A methionine, with lysines and an aspartate for neighbours, sits on a helical face of an HPt domain-containing protein from Alteromonas. That face is the target, and the binder is a nanobody.

Target sequence: MSDDVLANAEPSELSAKPEKEPNQRLNALSDEYWQKDDAIERIMGDKALFTRVCDLYSQNAPEKFKLLEKAVEGQDFTQVQVLSLKLKGMSADIGAVQLQKEFEALWELSKVADWVKVKAQLPSIGDDLNTFLELLEVA

Starting nanobody: QVQLVESGGGLVQSGDSLRLSCTASGRILRFHSVGWYRQAPGKRRELVADIFIGGDTNYADSVKGRFTISRDNTKDTVYLQMNSLKPEDTAVYYCNAESWRRSVEYWGKGTQVTVSS

The predicted pose of the binder on its target:
Amino acid sequence: MSDDVLANAEPSELSAKPEKEPNQRLNALSDEYWQKDDAIERIMGDKALFTRVCDLYSQNAPEKFKLLEKAVEGQDFTQVQVLSLKLKGMSADIGAVQLQKEFEALWELSKVADWVKVKAQLPSIGDDLNTFLELLEVA
Amino acid sequence: QVQLVESGGGLVQSGDSLRLSCTASGRILRFHSVGWYRQAPGKRRELVADIFIGGDTNYADSVKGRFTISRDNTKDTVYLQMNSLKPEDTAVYYCNAESWRRSVEYWGKGTQVTVSS
């Protein structure tokens, strides 16, 4: 079942409390970071396969990112290429378009050996990955 | 049990084309990313091209514009079309099918491509 998880806001009844922060954050992210419907269409509308691919992403992307960080620290171009392109393709499969672009940009910088910029981008990519994983968890 | 079989390798002249095929039994390749790797004597195995479940592709810079990876899920087959071959493309070419889980990864035995000048 594919739901756009994030349109709902809990009513603020007698309280002055704002709407639920996760719903507003997730709504703000959905078009920019997660093109879910496009990803499902690329696998011919197979929602069961899409769910499985998202689960595998959540299980495997964090470990591959840690390996990528280690490869960048060691300036291991071969491993940076393999890991960044793998994460790019995995992100594309689930429609995580911002992460897809970020991993591709990281690879492009590594090709010109700009290791200062490559290292500098990793914390923000890591933050974006963690945010996206939280989005997958609540979806 | 999954078996990956590469075919289409051979001896060709510089500038020629070859088409490699990687075929699996059991109609399982649509659930996997599939990649072609190559290893020349004395060198590390390197990624040549891969194709992901949703169709995204990557190419090594050395082959971009000359090689094309494609997938036919009805035949459980992934192809590598290699155009404008160069002696530097000489290697054993391996097919790899990887699910995102580490314990489910398959390699073929490889097919030799030799490009003479």

All structures here, and all verdicts on whether a change helps binding, come from computation rather than measurement. Residues are numbered sequentially along each chain, not by an antibody scheme. Each trial modifies the best design so far, called the reference, and is compared with it.

Q: What do F31H in CDR1 and R101E in CDR3 do together?

A: Predicted binding is improved, and both changes enter the reference. The histidine rests against target L49 as the phenylalanine did, and the glutamate takes the arginine's place against target L56. These similar contacts do not explain the gain or show which change supplies it.

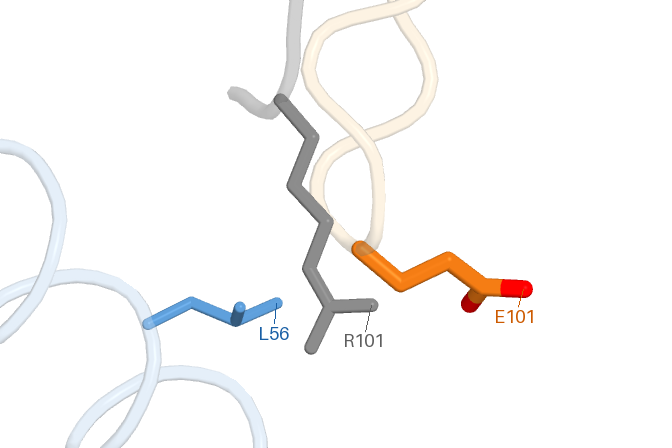
R101E beside target L56, with the old binder laid onto the new pose, the old side chain in gray, the new in orange and the target in blue. Dashes in these pictures mark polar contacts in a single prediction; the text counts only contacts that most of the models share.

Q: How does S103D in CDR3 fare?

A: Predicted binding is essentially unchanged, so the reference keeps its serine. That serine only grazes target N60, and the aspartate finds no lasting partner, as might be expected at the edge of an interface.

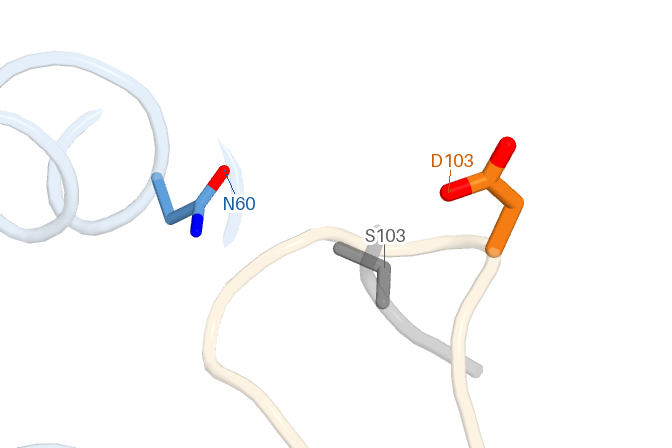
S103D near target N60.

Q: What follows from S33D in CDR1 with N58D in CDR2?

A: The pair is predicted to be very damaging and is dropped. Binder N58 lies against target L85 and hydrogen-bonds to its backbone and to target K88. Binder D58 forms a salt bridge with that lysine but gives up the backbone bond. Where binder S33 had no stable contact, D33 pairs with target K86 but also comes close to target D93. The lost bond, repulsion between the aspartates, or both may be responsible.

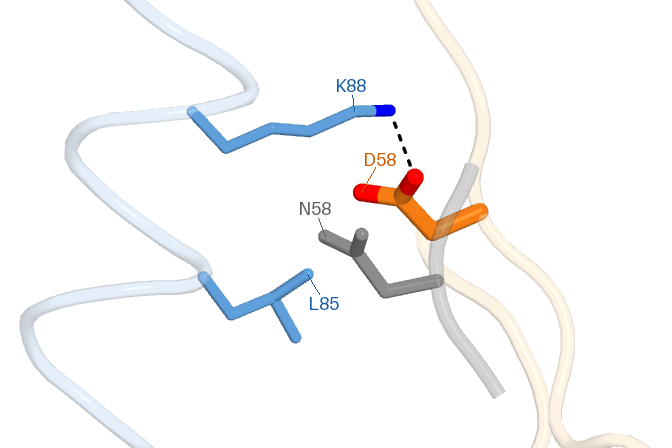
N58D with target L85 and K88.

Q: What about F52L in CDR2 with W100D in CDR3?

A: Predicted binding is sharply reduced, and neither is kept. In the reference, binder F52 covers target K86 and G89, and binder W100 leans on target L56. The variant cannot be placed reliably, so its contacts are unknown, though the loss of broad aromatic surfaces is a plausible cause.

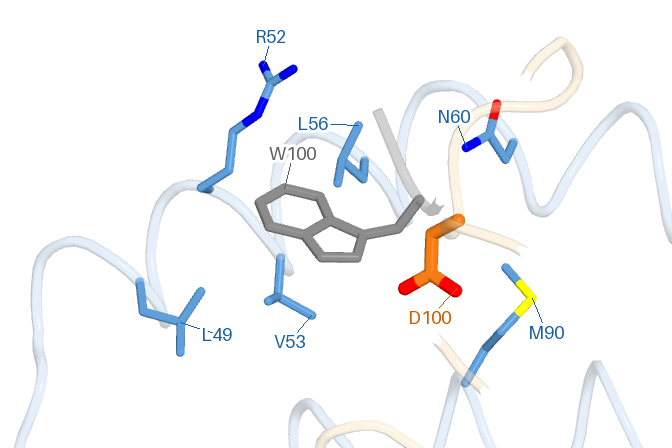
W100D among target R52, V53, L56, N60 and M90.

Q: How do E98Y and S103I in CDR3 affect the design?

A: They are predicted to diminish binding greatly, and the reference stands. Binder E98 forms salt bridges with target K64 and K86, whereas the tyrosine touches and hydrogen-bonds to K64 alone. Binder I103 makes no steady contact in place of the serine's faint one. Removing a negative charge from between the lysines seems the likelier problem.

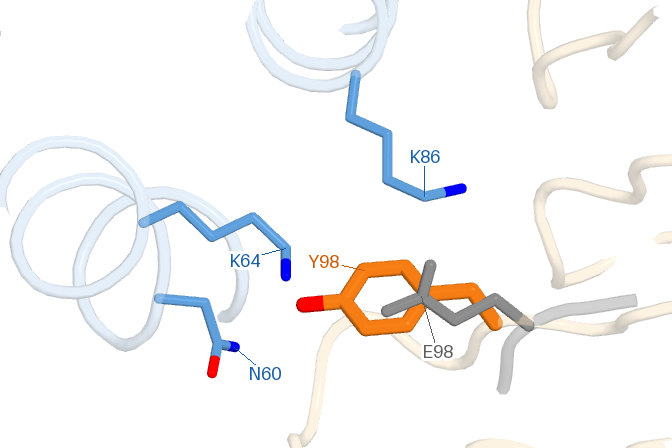
E98Y with target N60, K64 and K86.

Q: What happens when I53R and N58R in CDR2 accompany E98D?

A: The set is predicted to be very harmful and is discarded. The original residues provide a backbone hydrogen bond to target D93, bonds to target L85 and K88, and the bridges to target K64 and K86. No dependable pose shows what replaces them. An arginine beside target K88 could be repelled, but the changes cannot be separated here.

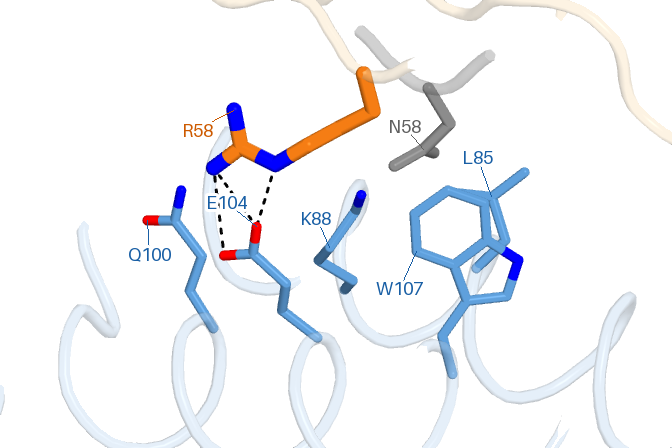
N58R with target L85, K88, Q100, E104 and W107.

Q: And S33D with I53Y?

A: Predicted binding is greatly reduced, so both are left behind. Binder S33 has no regular partner in the reference, while binder I53 bonds through its backbone to target D93. The variant's position is too uncertain for contacts to explain the loss.

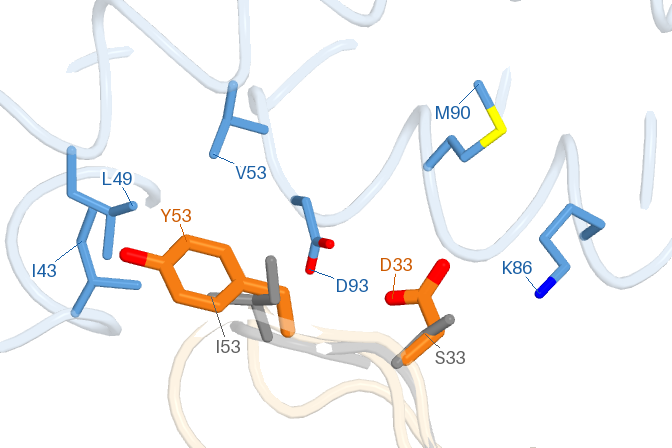
I53Y and S33D laid onto the earlier design's pose, near target L49, V53, K86, M90 and D93.

Q: What if S33D comes with E101V instead?

A: This is predicted to be severely damaging, and the reference is retained. Binder E101 rests against target L56 in the reference, but the variant has no trustworthy placement. All three variants containing S33D fare badly, which casts suspicion on an acid near target D93, although none of them isolates that change.

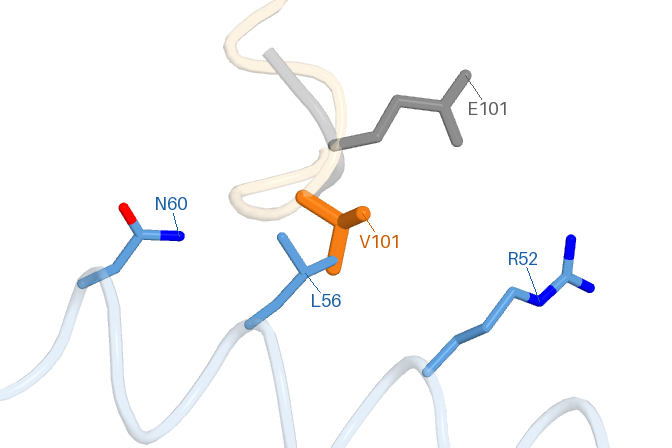
E101V laid onto the earlier design's pose, near target R52, L56 and N60.

Q: What comes of I53R and T57Q in CDR2 with E98W?

A: They are predicted to diminish binding steeply, and none is kept. Binder R53 forms a salt bridge with target D93 in place of the isoleucine's backbone bond. Binder Q57 only brushes target K88, losing the threonine's backbone bond, and binder W98 has no stable contact where the glutamate bridged target K64 and K86. The new charge pair apparently cannot repay these losses.

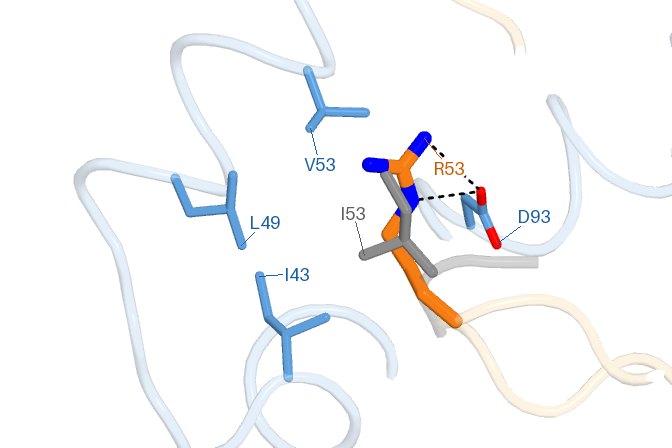
I53R with target I43, L49, V53 and D93.

Q: What does E98D do by itself?

A: It is predicted to boost binding and joins the reference. The shorter acid keeps the salt bridge to target K86 but, in this model, loses the one to target K64, so the contacts do not account for the gain. The result suggests that one or both arginines were the trouble when E98D came with I53R and N58R.

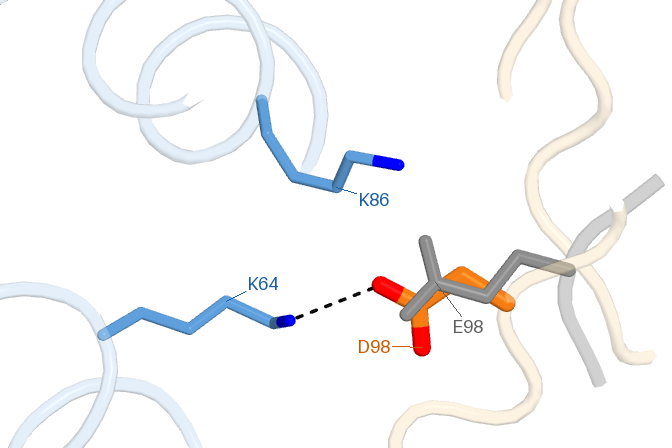
E98D with target K64 and K86.

Q: What is the effect of H31F in CDR1 with D56W in CDR2?

A: The pair is predicted to be advantageous and is adopted. Binder D56 has a salt bridge to target K88 and touches target A92. The tryptophan gives up the bridge, lies against target R42 and A92, and hydrogen-bonds to the A92 backbone. The restored binder F31 lacks the histidine's contact with target L49, while binder H32 now meets target M90. The broad indole ring is a plausible source of the gain, but it is not isolated.

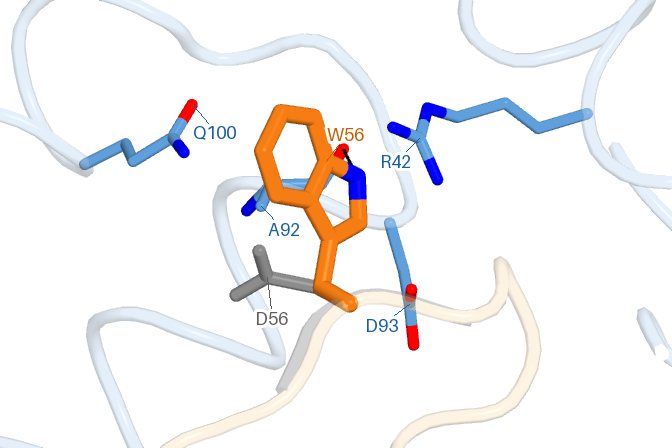
D56W with target R42, A92, D93 and Q100, the old binder laid onto the new pose.

Q: How do H32P and S33N in CDR1 fare with R102G in CDR3?

A: They are predicted to be helpful, and all enter the reference. Proline preserves the contact with target M90, and asparagine rests against target K86 where serine had hydrogen-bonded. Glycine trades the arginine's salt bridge with target E63 for a backbone bond to target N60. The nanobody shifts, bringing its framework R44 to target D76 and its I53 to target L49, so the benefit may lie in the overall fit.

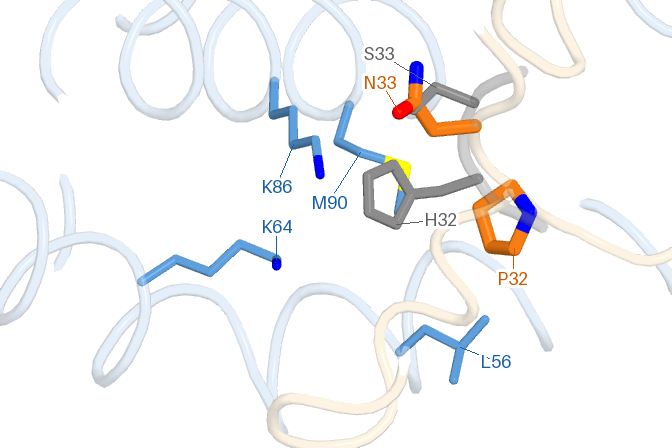
H32P and S33N with target L56, K64, K86 and M90.

Q: What about N58L in CDR2 with S99T in CDR3?

A: Predicted binding is reduced, and both are set aside. Leucine touches target L85 and K88 but cannot make the asparagine's side-chain hydrogen bonds, which may explain the decline. Binder position 99 skims target L56 either way. The pose also moves, and binder D98 loses a bridge to target K64 that it has in the reference.

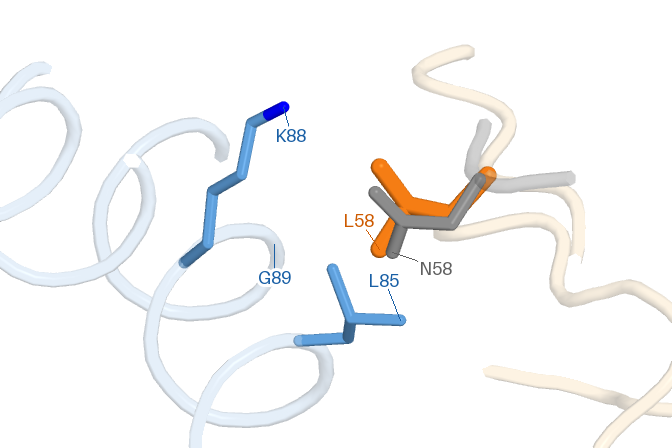
N58L with target L85, K88 and G89.

Q: What does G54L in CDR2 do?

A: It is predicted to be harmful, so glycine stays. Leucine retains the backbone bonds to target R42 and D93 and reaches a hydrophobic patch including target I43, L49, F50 and V53. However, the pose shifts, parting binder P32, R44 and F52 from target M90, D76 and K86, respectively. The added local packing seems to cost more elsewhere than it earns.

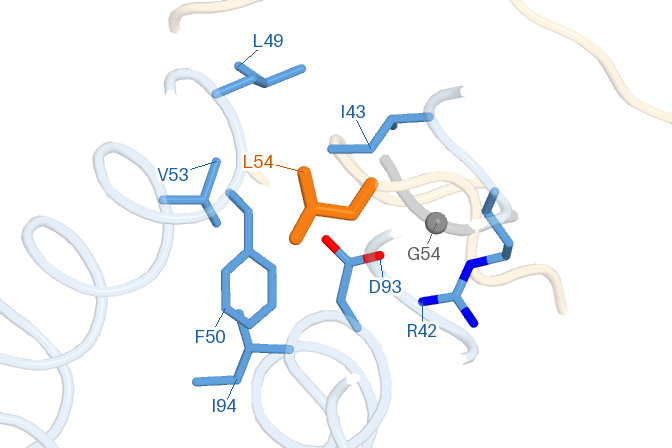
G54L among target R42, I43, L49, F50, V53, D93 and I94.

Q: And G55W, next door?

A: It is predicted to diminish binding greatly and is not adopted. The glycine lightly meets target R42 and D93, whereas tryptophan spreads over target R42, I43 and M44 and makes a backbone bond to D93. The same contacts with target M90, D76 and K86 disappear as with G54L. This turn may need glycine's small size or backbone freedom.

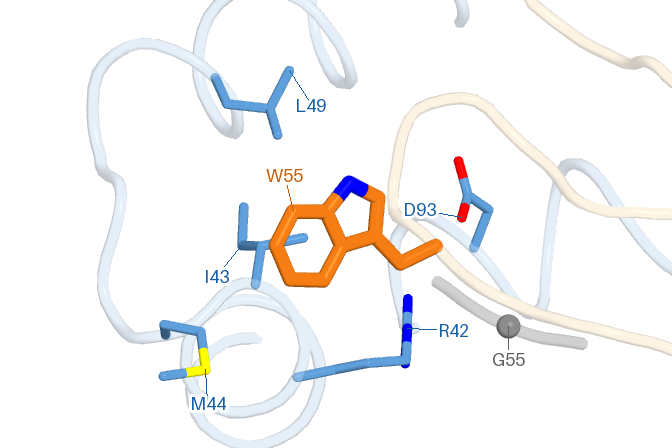
G55W with target R42, I43, M44, L49 and D93.

Q: What results from F52M and G55P in CDR2 with E105N in CDR3?

A: Predicted binding is much reduced, and the reference holds. The changes remove the ring lying over target K86, G89 and M90, constrain the CDR2 turn, and neutralize an acid paired with target K86. Any of these could matter, since the variant settles into no reliable pose.

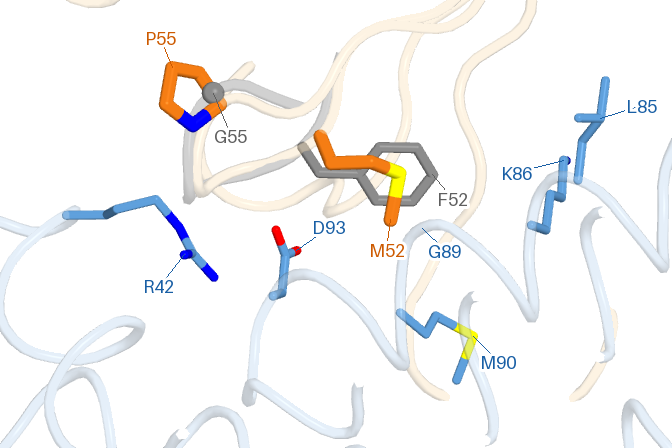
F52M and G55P with target R42, K86, G89, M90 and D93.

Q: How does N58E fare alone?

A: It is predicted to be damaging, and asparagine remains. Glutamate forms a salt bridge with target K88 but loses both the packing against target L85 and the bond to its backbone. As the aspartate variant also hints, matching the lysine's charge seems a poor substitute for an amide that can both donate and accept hydrogen bonds.

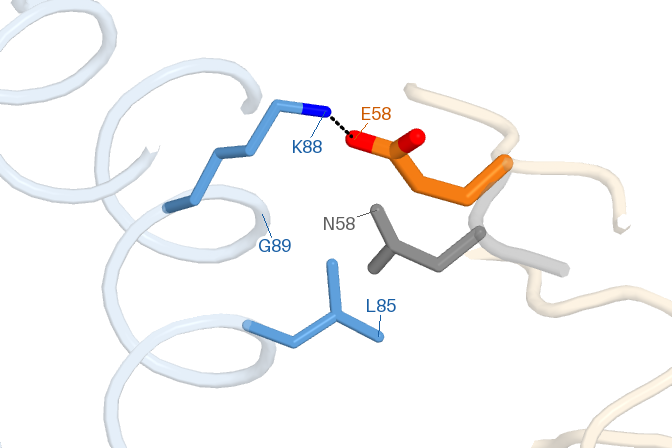
N58E with target L85, K88 and G89.

Q: What happens with F52R, G54L and G55S together?

A: They are predicted to be very harmful, and none is retained. Binder R52 stays against target G89 and M90 and pairs with target D93, but lacks the phenylalanine's contact with target K86. Binder L54 reaches target I43 and L49, while binder S55 finds no lasting partner. The backbone bonds from binder positions 53 and 54 to target D93 vanish, suggesting that the loop sits less well.

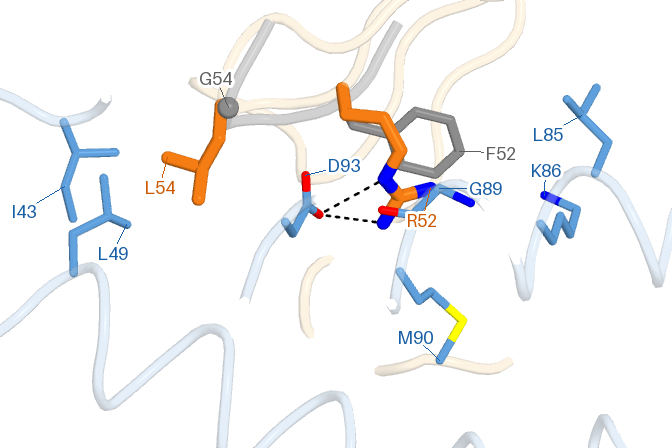
F52R and G54L with target I43, L49, K86, G89, M90 and D93.

The best design overall carries H32P, S33N, D56W, E98D, R101E and R102G, and its predicted binding is greatly improved over the start.

Final nanobody: QVQLVESGGGLVQSGDSLRLSCTASGRILRFPNVGWYRQAPGKRRELVADIFIGGWTNYADSVKGRFTISRDNTKDTVYLQMNSLKPEDTAVYYCNADSWEGSVEYWGKGTQVTVSS

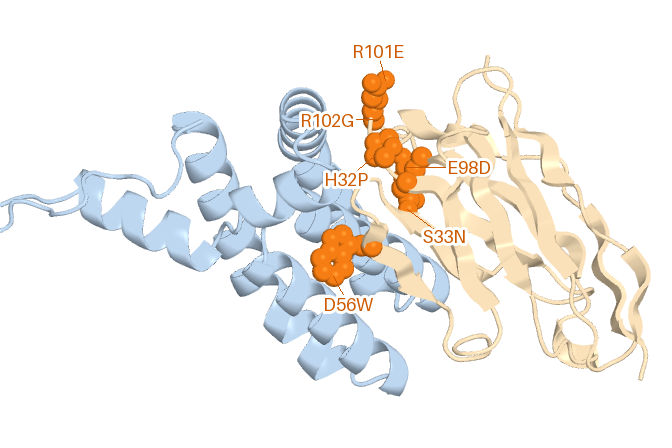
The final complex, with the target in pale blue, the binder in pale orange and the side chains that differ from the start as orange spheres.

The predictions favor a binder that meets target K64 and K86 with an acid at position 98, preferably aspartate, with binder E105 also pairing with K86. They favor retaining aromatic residues around target M90: binder F52 over target K86 and G89, and binder W100 against target Y57, N60 and L87. In CDR2, the preferred design has W56 against target R42 and A92, N58 bonding to target L85 and K88, and I53, G54 and G55 forming a compact turn that presents its backbone to target D93. The predictions discourage bulky residues in place of those glycines, aromatics at binder position 98, replacement of binder N58 and, less certainly, an acid at binder position 33.